The binder, a nanobody, covers a largely hydrophobic patch on a MarR family DNA-binding transcriptional regulator from Catenuloplanes. This surface consists of helices and a proline-containing loop, with charged side chains around its edge.

Target: MASDRDPDVAAAVDAAADGLLTAFDDDLPQPLSASQLRAVLALESLPGGVNLRGLADRLGVVLSSASRLSDRLVAAGLLDRRQSDADRREVLVRLSPSGRRFLAEMRARRRERLARVLARMTPDDRAALRRGLEAFREAAD

Starting nanobody: QVQLVESGGGLVQPGRSLRLSCAASGYTYPIIYMAWYRQAPGKQRELVASILGNVFTNYADSVKGRFTISRDNGKNTVYLQMNSLKPEDTAVYYCNVNFTSYWGQGTQVTVSS

The predicted pose of the binder on its target:
């Protein structure tokens, strides 16, 4: 079985990740803390939203922390609340229309910057990168 | 069509204050992220301050404690109160909204004796 593997490949991936962080630092600052960003990204993948307990579970935090975080994100206009279709007494938090737009614009700006880096690569290297990233993502599941 | 109009710059002595304004128009939905950047001659544009939904503010270390970003909830207007100005604050100041790639003309701030 392959075990010691490919230390050169692991080092290359590590270096590439560092390069991505550096390429975006000064021009695309994160306006949200790590926990706030994790919450927003988690809710982006859940368009119907979740109750507060579900958010706390996904974030790995206690309920009171999820409550304070969601209150602040609602106050900022990134999240809103709605009644559950399945149980009208249950309140769900979700990305607001403005929050969804904010993320889309942030991602578009990030992808524009990535496109500039990708344009300096050959087509073959871009295809290899795509294949490698797809394989990596499937293996990490 | 999105427009960003910065104003309030000028020539001031060190230690004095200025208040910058930026009016954003042409958006068909609420603007929730607004920011101030500055660019000195020969340098890259840098973030000075940002505000998200009147709740989250962020400041460059060089201006923290001296500058305050705020916005008018009823208007798409962002402000930068700049106190205790120093010569190194001399730059053209630009506003930005929702990470748009559009930039206005900016407003010049010059701090000198």

Numbering runs sequentially along each chain and follows no antibody scheme. Initially, binder I32, Y33, L52 and F99 gather around target F102, while binder V55 and F56 cover the helix bearing target A76. The structures and the effects of all mutations are computed, not measured. Each variant is built on and compared with the reference, meaning the best design so far.

## Variant 1: Y29→H, T100→S

Together, Y29→H and T100→S are predicted to be advantageous, and both enter the reference. In CDR1, histidine keeps tyrosine's contact with target R101 but lacks its hydrogen bond to target E105. In CDR3, serine gives up a glancing contact with target R109. These contacts don't explain the gain.

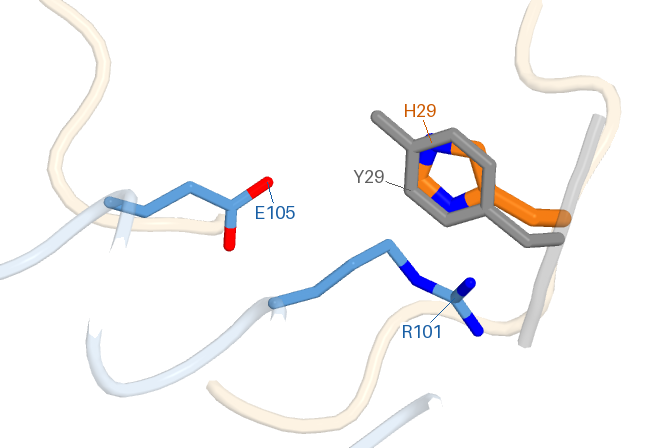
Y29→H beside target R101 and E105, with the old side chain gray, the new one orange and target residues blue. In every panel, a dashed line is a polar contact in that particular model; the text goes by what most predictions agree on, which may be fewer bonds.

## Variant 2: I32→L, V55→A

The prediction for I32→L with V55→A is severe damage. In CDR1, leucine keeps target L78 and trades G77 for S98. In CDR2, alanine loses valine's packing against target A75 and A76 and its backbone hydrogen bond to R72. Poorer coverage of that helix may contribute, though neither mutation is isolated.

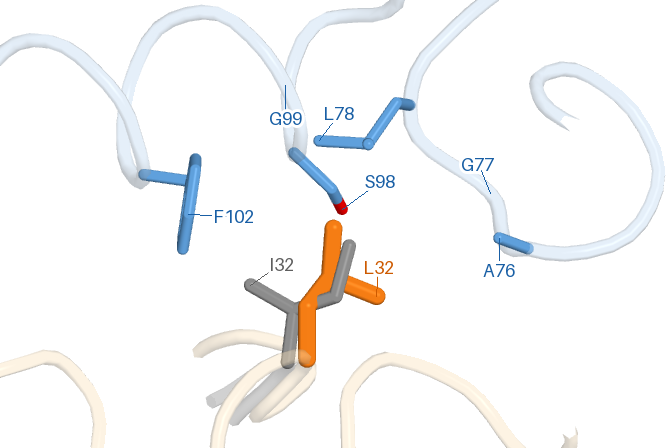
I32→L near target G77, L78, S98 and F102.

## Variant 3: S50→D, V55→R

Combining S50→D and V55→R is predicted to be very damaging. Previously, S50 grazes target P31 and V55 rests on target A75 and A76. The variant has no reliable binding geometry, so its contacts are unknown, but charged groups probably suit these nonpolar spots poorly.

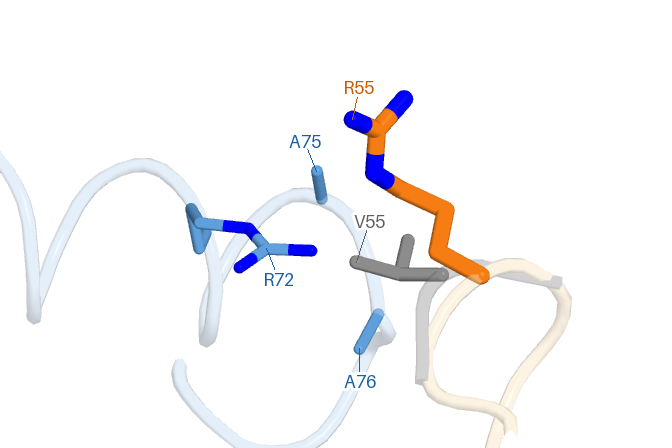
V55→R, overlaid on the earlier pose, near target R72, A75 and A76.

## Variant 4: N96→W, F99→W

N96→W and F99→W are predicted to be advantageous as a pair, and both carry forward. N96 has no stable contact, whereas W96 reaches target L28 and P29. W99 retains packing on target F102, E105 and M106, adds P31, and hydrogen-bonds to the F102 backbone, while its own backbone bonds to target R109. Binder Y27 also picks up target E105, although L47 and L52 lose some contacts. The broad indole rings plausibly cover the nonpolar loop better.

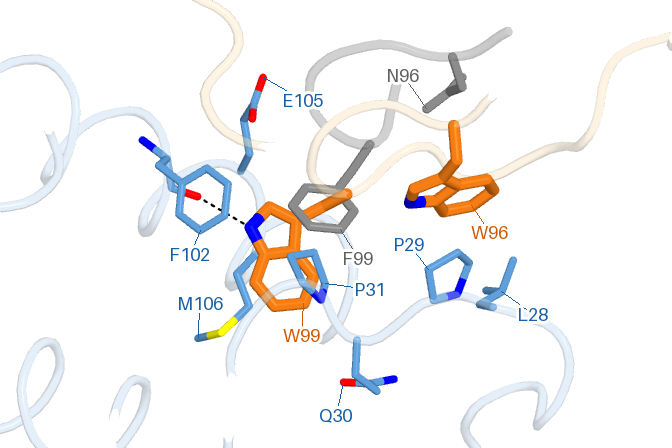
N96→W and F99→W with target L28, P29, P31, F102 and M106.

## Variant 5: G53→Y, S101→N

G53→Y plus S101→N comes out as highly damaging in the prediction. In the reference, G53 brushes target A76 and S101 hydrogen-bonds to target R109. The variant cannot be placed with confidence. Tyrosine may not fit where glycine sits in CDR2, but that is conjecture.

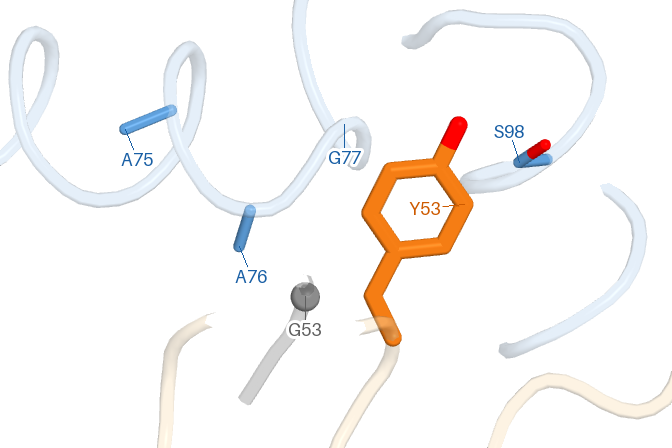
G53→Y near target A75, A76, G77 and S98.

## Variant 6: S101→I

On its own, S101→I is predicted to be advantageous and joins the reference. Isoleucine gives up serine's hydrogen bond but lies against both target R109 and E112. Those charged side chains have nonpolar stems, and covering them may be worth more than an exposed hydrogen bond. Nearby, binder N98 gains packing on target E105, while binder W99 loses its backbone bond to R109.

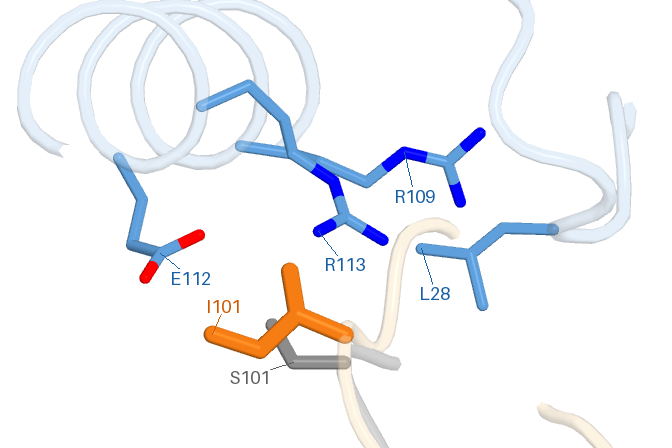
S101→I with target L28, R109, E112 and R113.

## Variant 7: Y33→R, Y102→T

Heavy damage is predicted for Y33→R with Y102→T. Binder Y33 spans target P31 and F102, whereas arginine keeps only P31. Threonine loses just a marginal contact with target E112, so the missing aromatic packing looks the likelier cause.

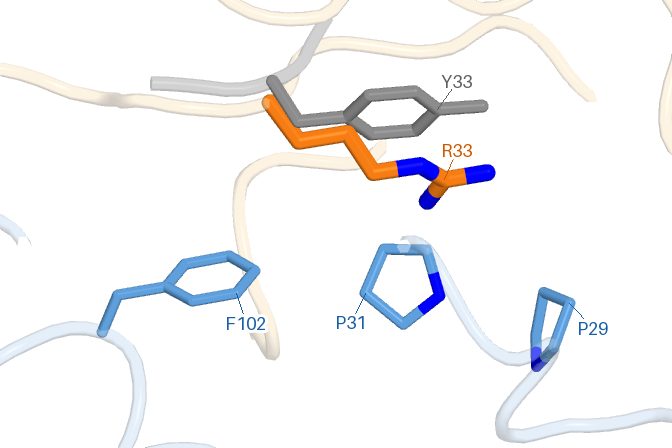
Y33→R beside target P29, P31 and F102.

## Variant 8: W99→Y, I101→Y

The pair W99→Y and I101→Y is predicted to be damaging. Y99 preserves most of tryptophan's packing but not its hydrogen bond to the target F102 backbone. Y101 touches target R109 and no longer E112. Either loss could matter, as could binder H29 losing the bond to target E105 that it makes in the current reference.

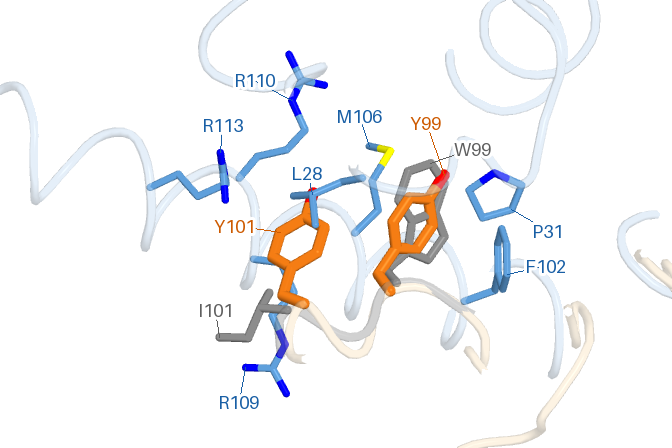
W99→Y and I101→Y with target P31, F102, M106 and R109.

## Variant 9: F56→Y

F56→Y is predicted to be tolerated, with no clear change, so the reference keeps phenylalanine. The ring still lies against target R72 and A75, although it leaves A76. This CDR2 site seems able to accommodate a hydroxyl without profiting from it.

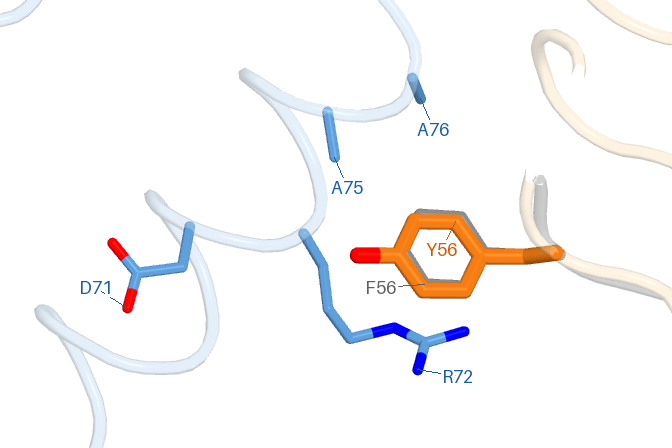
F56→Y near target R72, A75 and A76.

## Variant 10: W99→G

By itself, W99→G is predicted to be severely damaging. The ring's contacts with target P31, F102, M106 and R109 vanish, leaving a faint touch on E105, and the nanobody shifts. This suggests that the indole anchors the pose by bridging loop and helix.

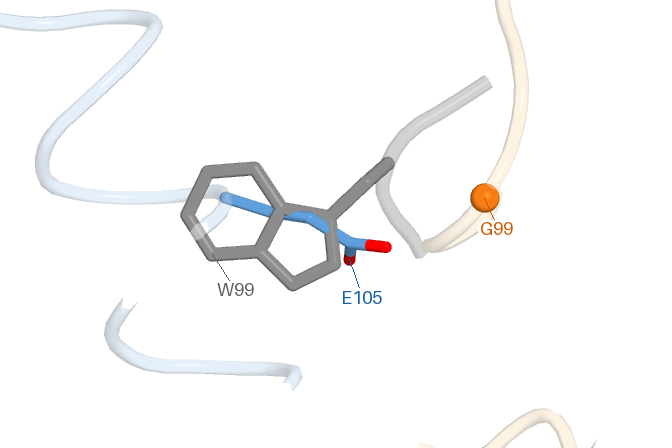
W99→G near target E105, with the old binder overlaid on the new pose.

## Variant 11: Y27→F, N98→D

Y27→F with N98→D is computed to be damaging. Lacking the hydroxyl, F27 loses hold of target E105. D98 still packs against target F102, but replaces asparagine's hydrogen bond to E105 with a nearby negative charge. Repulsion between the carboxylates is a plausible cost.

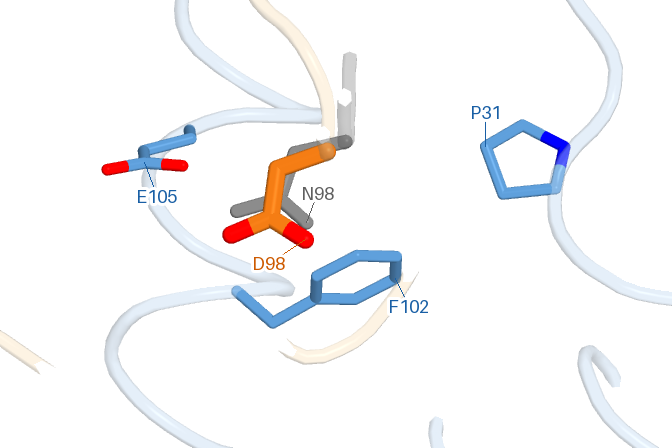
N98→D with target P31, F102 and E105.

## Variant 12: N98→L, W99→I

For N98→L with W99→I, the predicted effect is strongly damaging. The nanobody moves, and leucine takes over some of tryptophan's contacts, including target M106, while I99 touches only target E105. Both original side-chain hydrogen bonds are gone. Hydrophobicity alone apparently cannot replace this amide and ring.

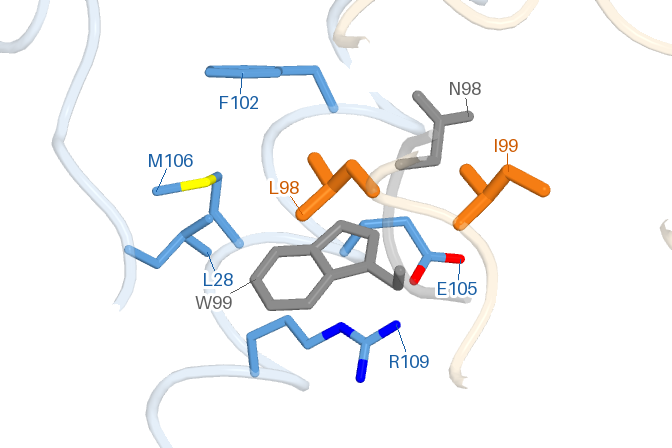
N98→L and W99→I near target F102, E105, M106 and R109, with the old binder overlaid on the new pose.

## Variant 13: Y33→W, N98→H

Y33→W and N98→H together are predicted to be very damaging. W33 keeps target P31 and F102 and adds P29, but H98 only skims target E105. In the altered pose, binder Y27 and H29 also lose their bonds to E105. New contacts on the target loop seem not to repay those lost on the helix.

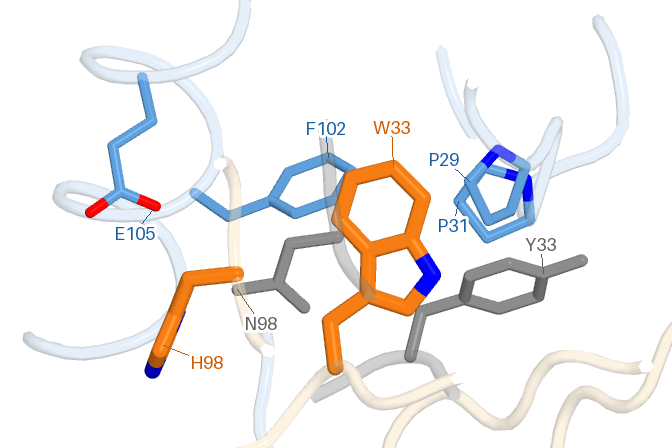
Y33→W and N98→H with target P29, P31, F102 and E105.

## Variant 14: W99→V

The prediction marks W99→V as highly damaging. Valine contacts only target E105, and the neighboring binder residues N98 and I101 lose some packing. A short branched side chain presumably cannot span the distance from target P31 to M106.

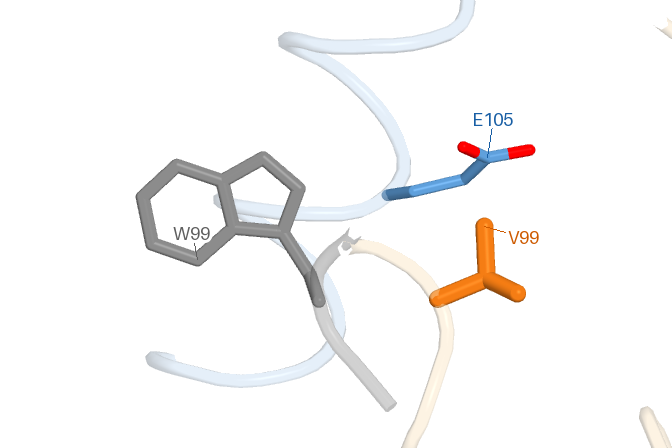
W99→V near target E105, with the old binder overlaid on the new pose.

## Variant 15: Y27→H

Y27→H is predicted to be neutral and is not carried forward. Histidine loses tyrosine's packing and hydrogen bond with target E105, while binder P30 gains contact with target S98. That bond therefore looks dispensable, which points toward N98→D as the main problem in variant 11.

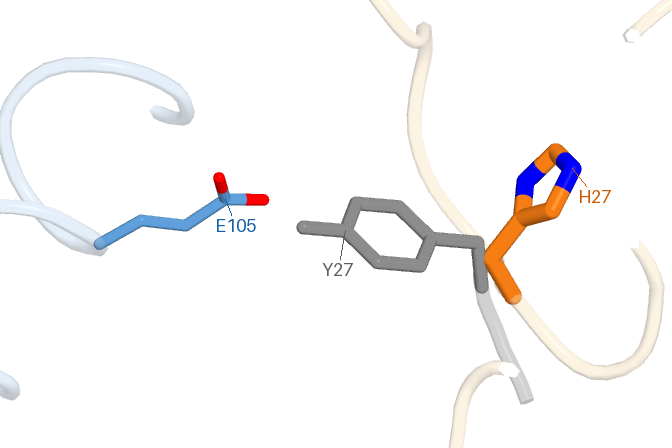
Y27→H beside target E105.

## Variant 16: H29→E

H29→E is expected to be damaging. Histidine packs against target R101 and E105 and hydrogen-bonds to the latter. Glutamate forms a salt bridge with R101 and touches target S98, but leaves E105, and binder N98, W99 and I101 all lose contacts. The new charge pair may come at the expense of CDR3's fit.

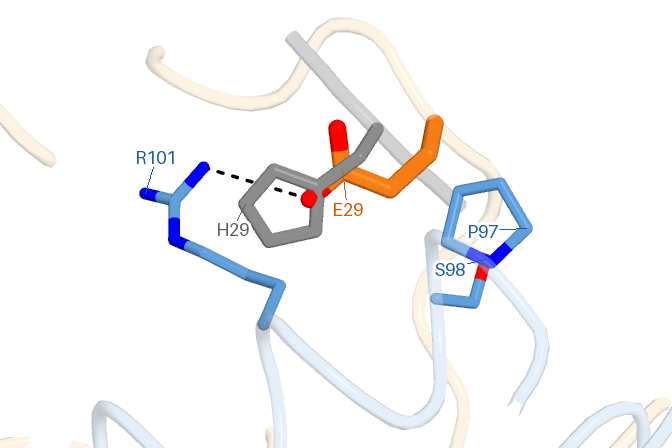
H29→E near target S98 and R101, with the old binder overlaid on the new pose.

## Variant 17: Y33→R

Alone, Y33→R is predicted to be severely damaging. Arginine again keeps target P31 and loses F102, and binder W99 loses its bond to the F102 backbone. This mutation could thus account for variant 7 without Y102→T, probably because a flexible, charged chain replaces a ring on a nonpolar surface.

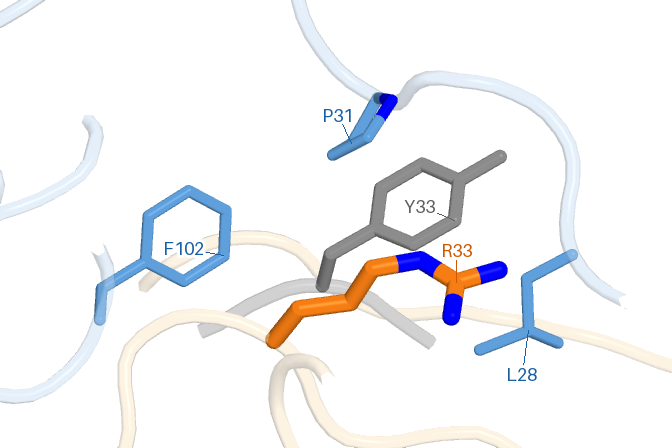
Y33→R with target L28, P31 and F102.

## Variant 18: I32→W, W99→R

Pairing I32→W with W99→R is predicted to be strongly damaging. In the reference, I32 sits against target L78 and F102, and W99 also covers F102. No dependable pose emerges for the variant, so crowding at position 32 and misplaced charge at 99 remain only possibilities.

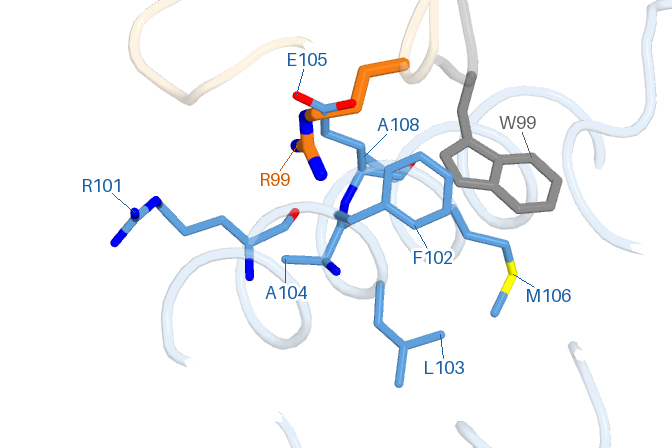
W99→R, overlaid on the earlier pose, near target F102, E105 and M106.

## The final design

The best design is variant 6, which carries Y29→H, N96→W, F99→W, T100→S and S101→I. It is predicted to be far better than the start, with a confidently modelled interface.

Final sequence: QVQLVESGGGLVQPGRSLRLSCAASGYTHPIIYMAWYRQAPGKQRELVASILGNVFTNYADSVKGRFTISRDNGKNTVYLQMNSLKPEDTAVYYCWVNWSIYWGQGTQVTVSS

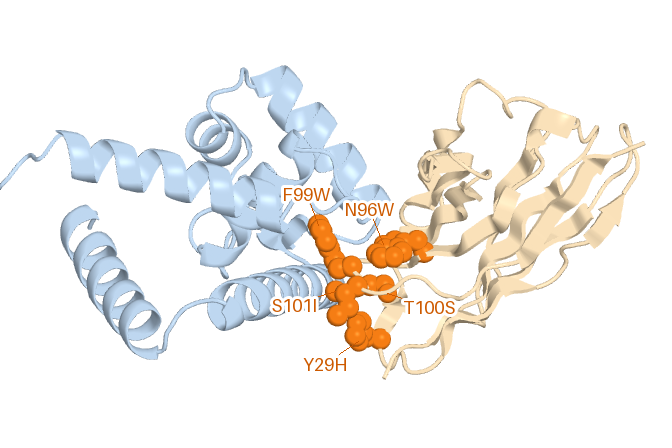
The final complex, with the target pale blue, the binder pale orange and side chains that differ from the start as orange spheres.

## What this target wants

The predictions favor aromatic cover over target P31 and F102, supplied by binder Y33 and W99. Tryptophan suits position 99 because it offers both reach and a hydrogen-bond donor. Around this core, they favor nonpolar packing: I101 on the stems of target R109 and E112 and, on evidence from paired mutations only, W96 on target L28 and P29, I32 on target L78, and V55 on target A75. Target E105 appears best served by neutral hydrogen-bond donors, binder H29 and N98. Binder position 27 accepts tyrosine or histidine, and 56 accepts phenylalanine or tyrosine.

The predictions argue against shrinking binder position 99, putting charge on the hydrophobic patch, and placing acidic side chains near target E105, even where a salt bridge is on offer.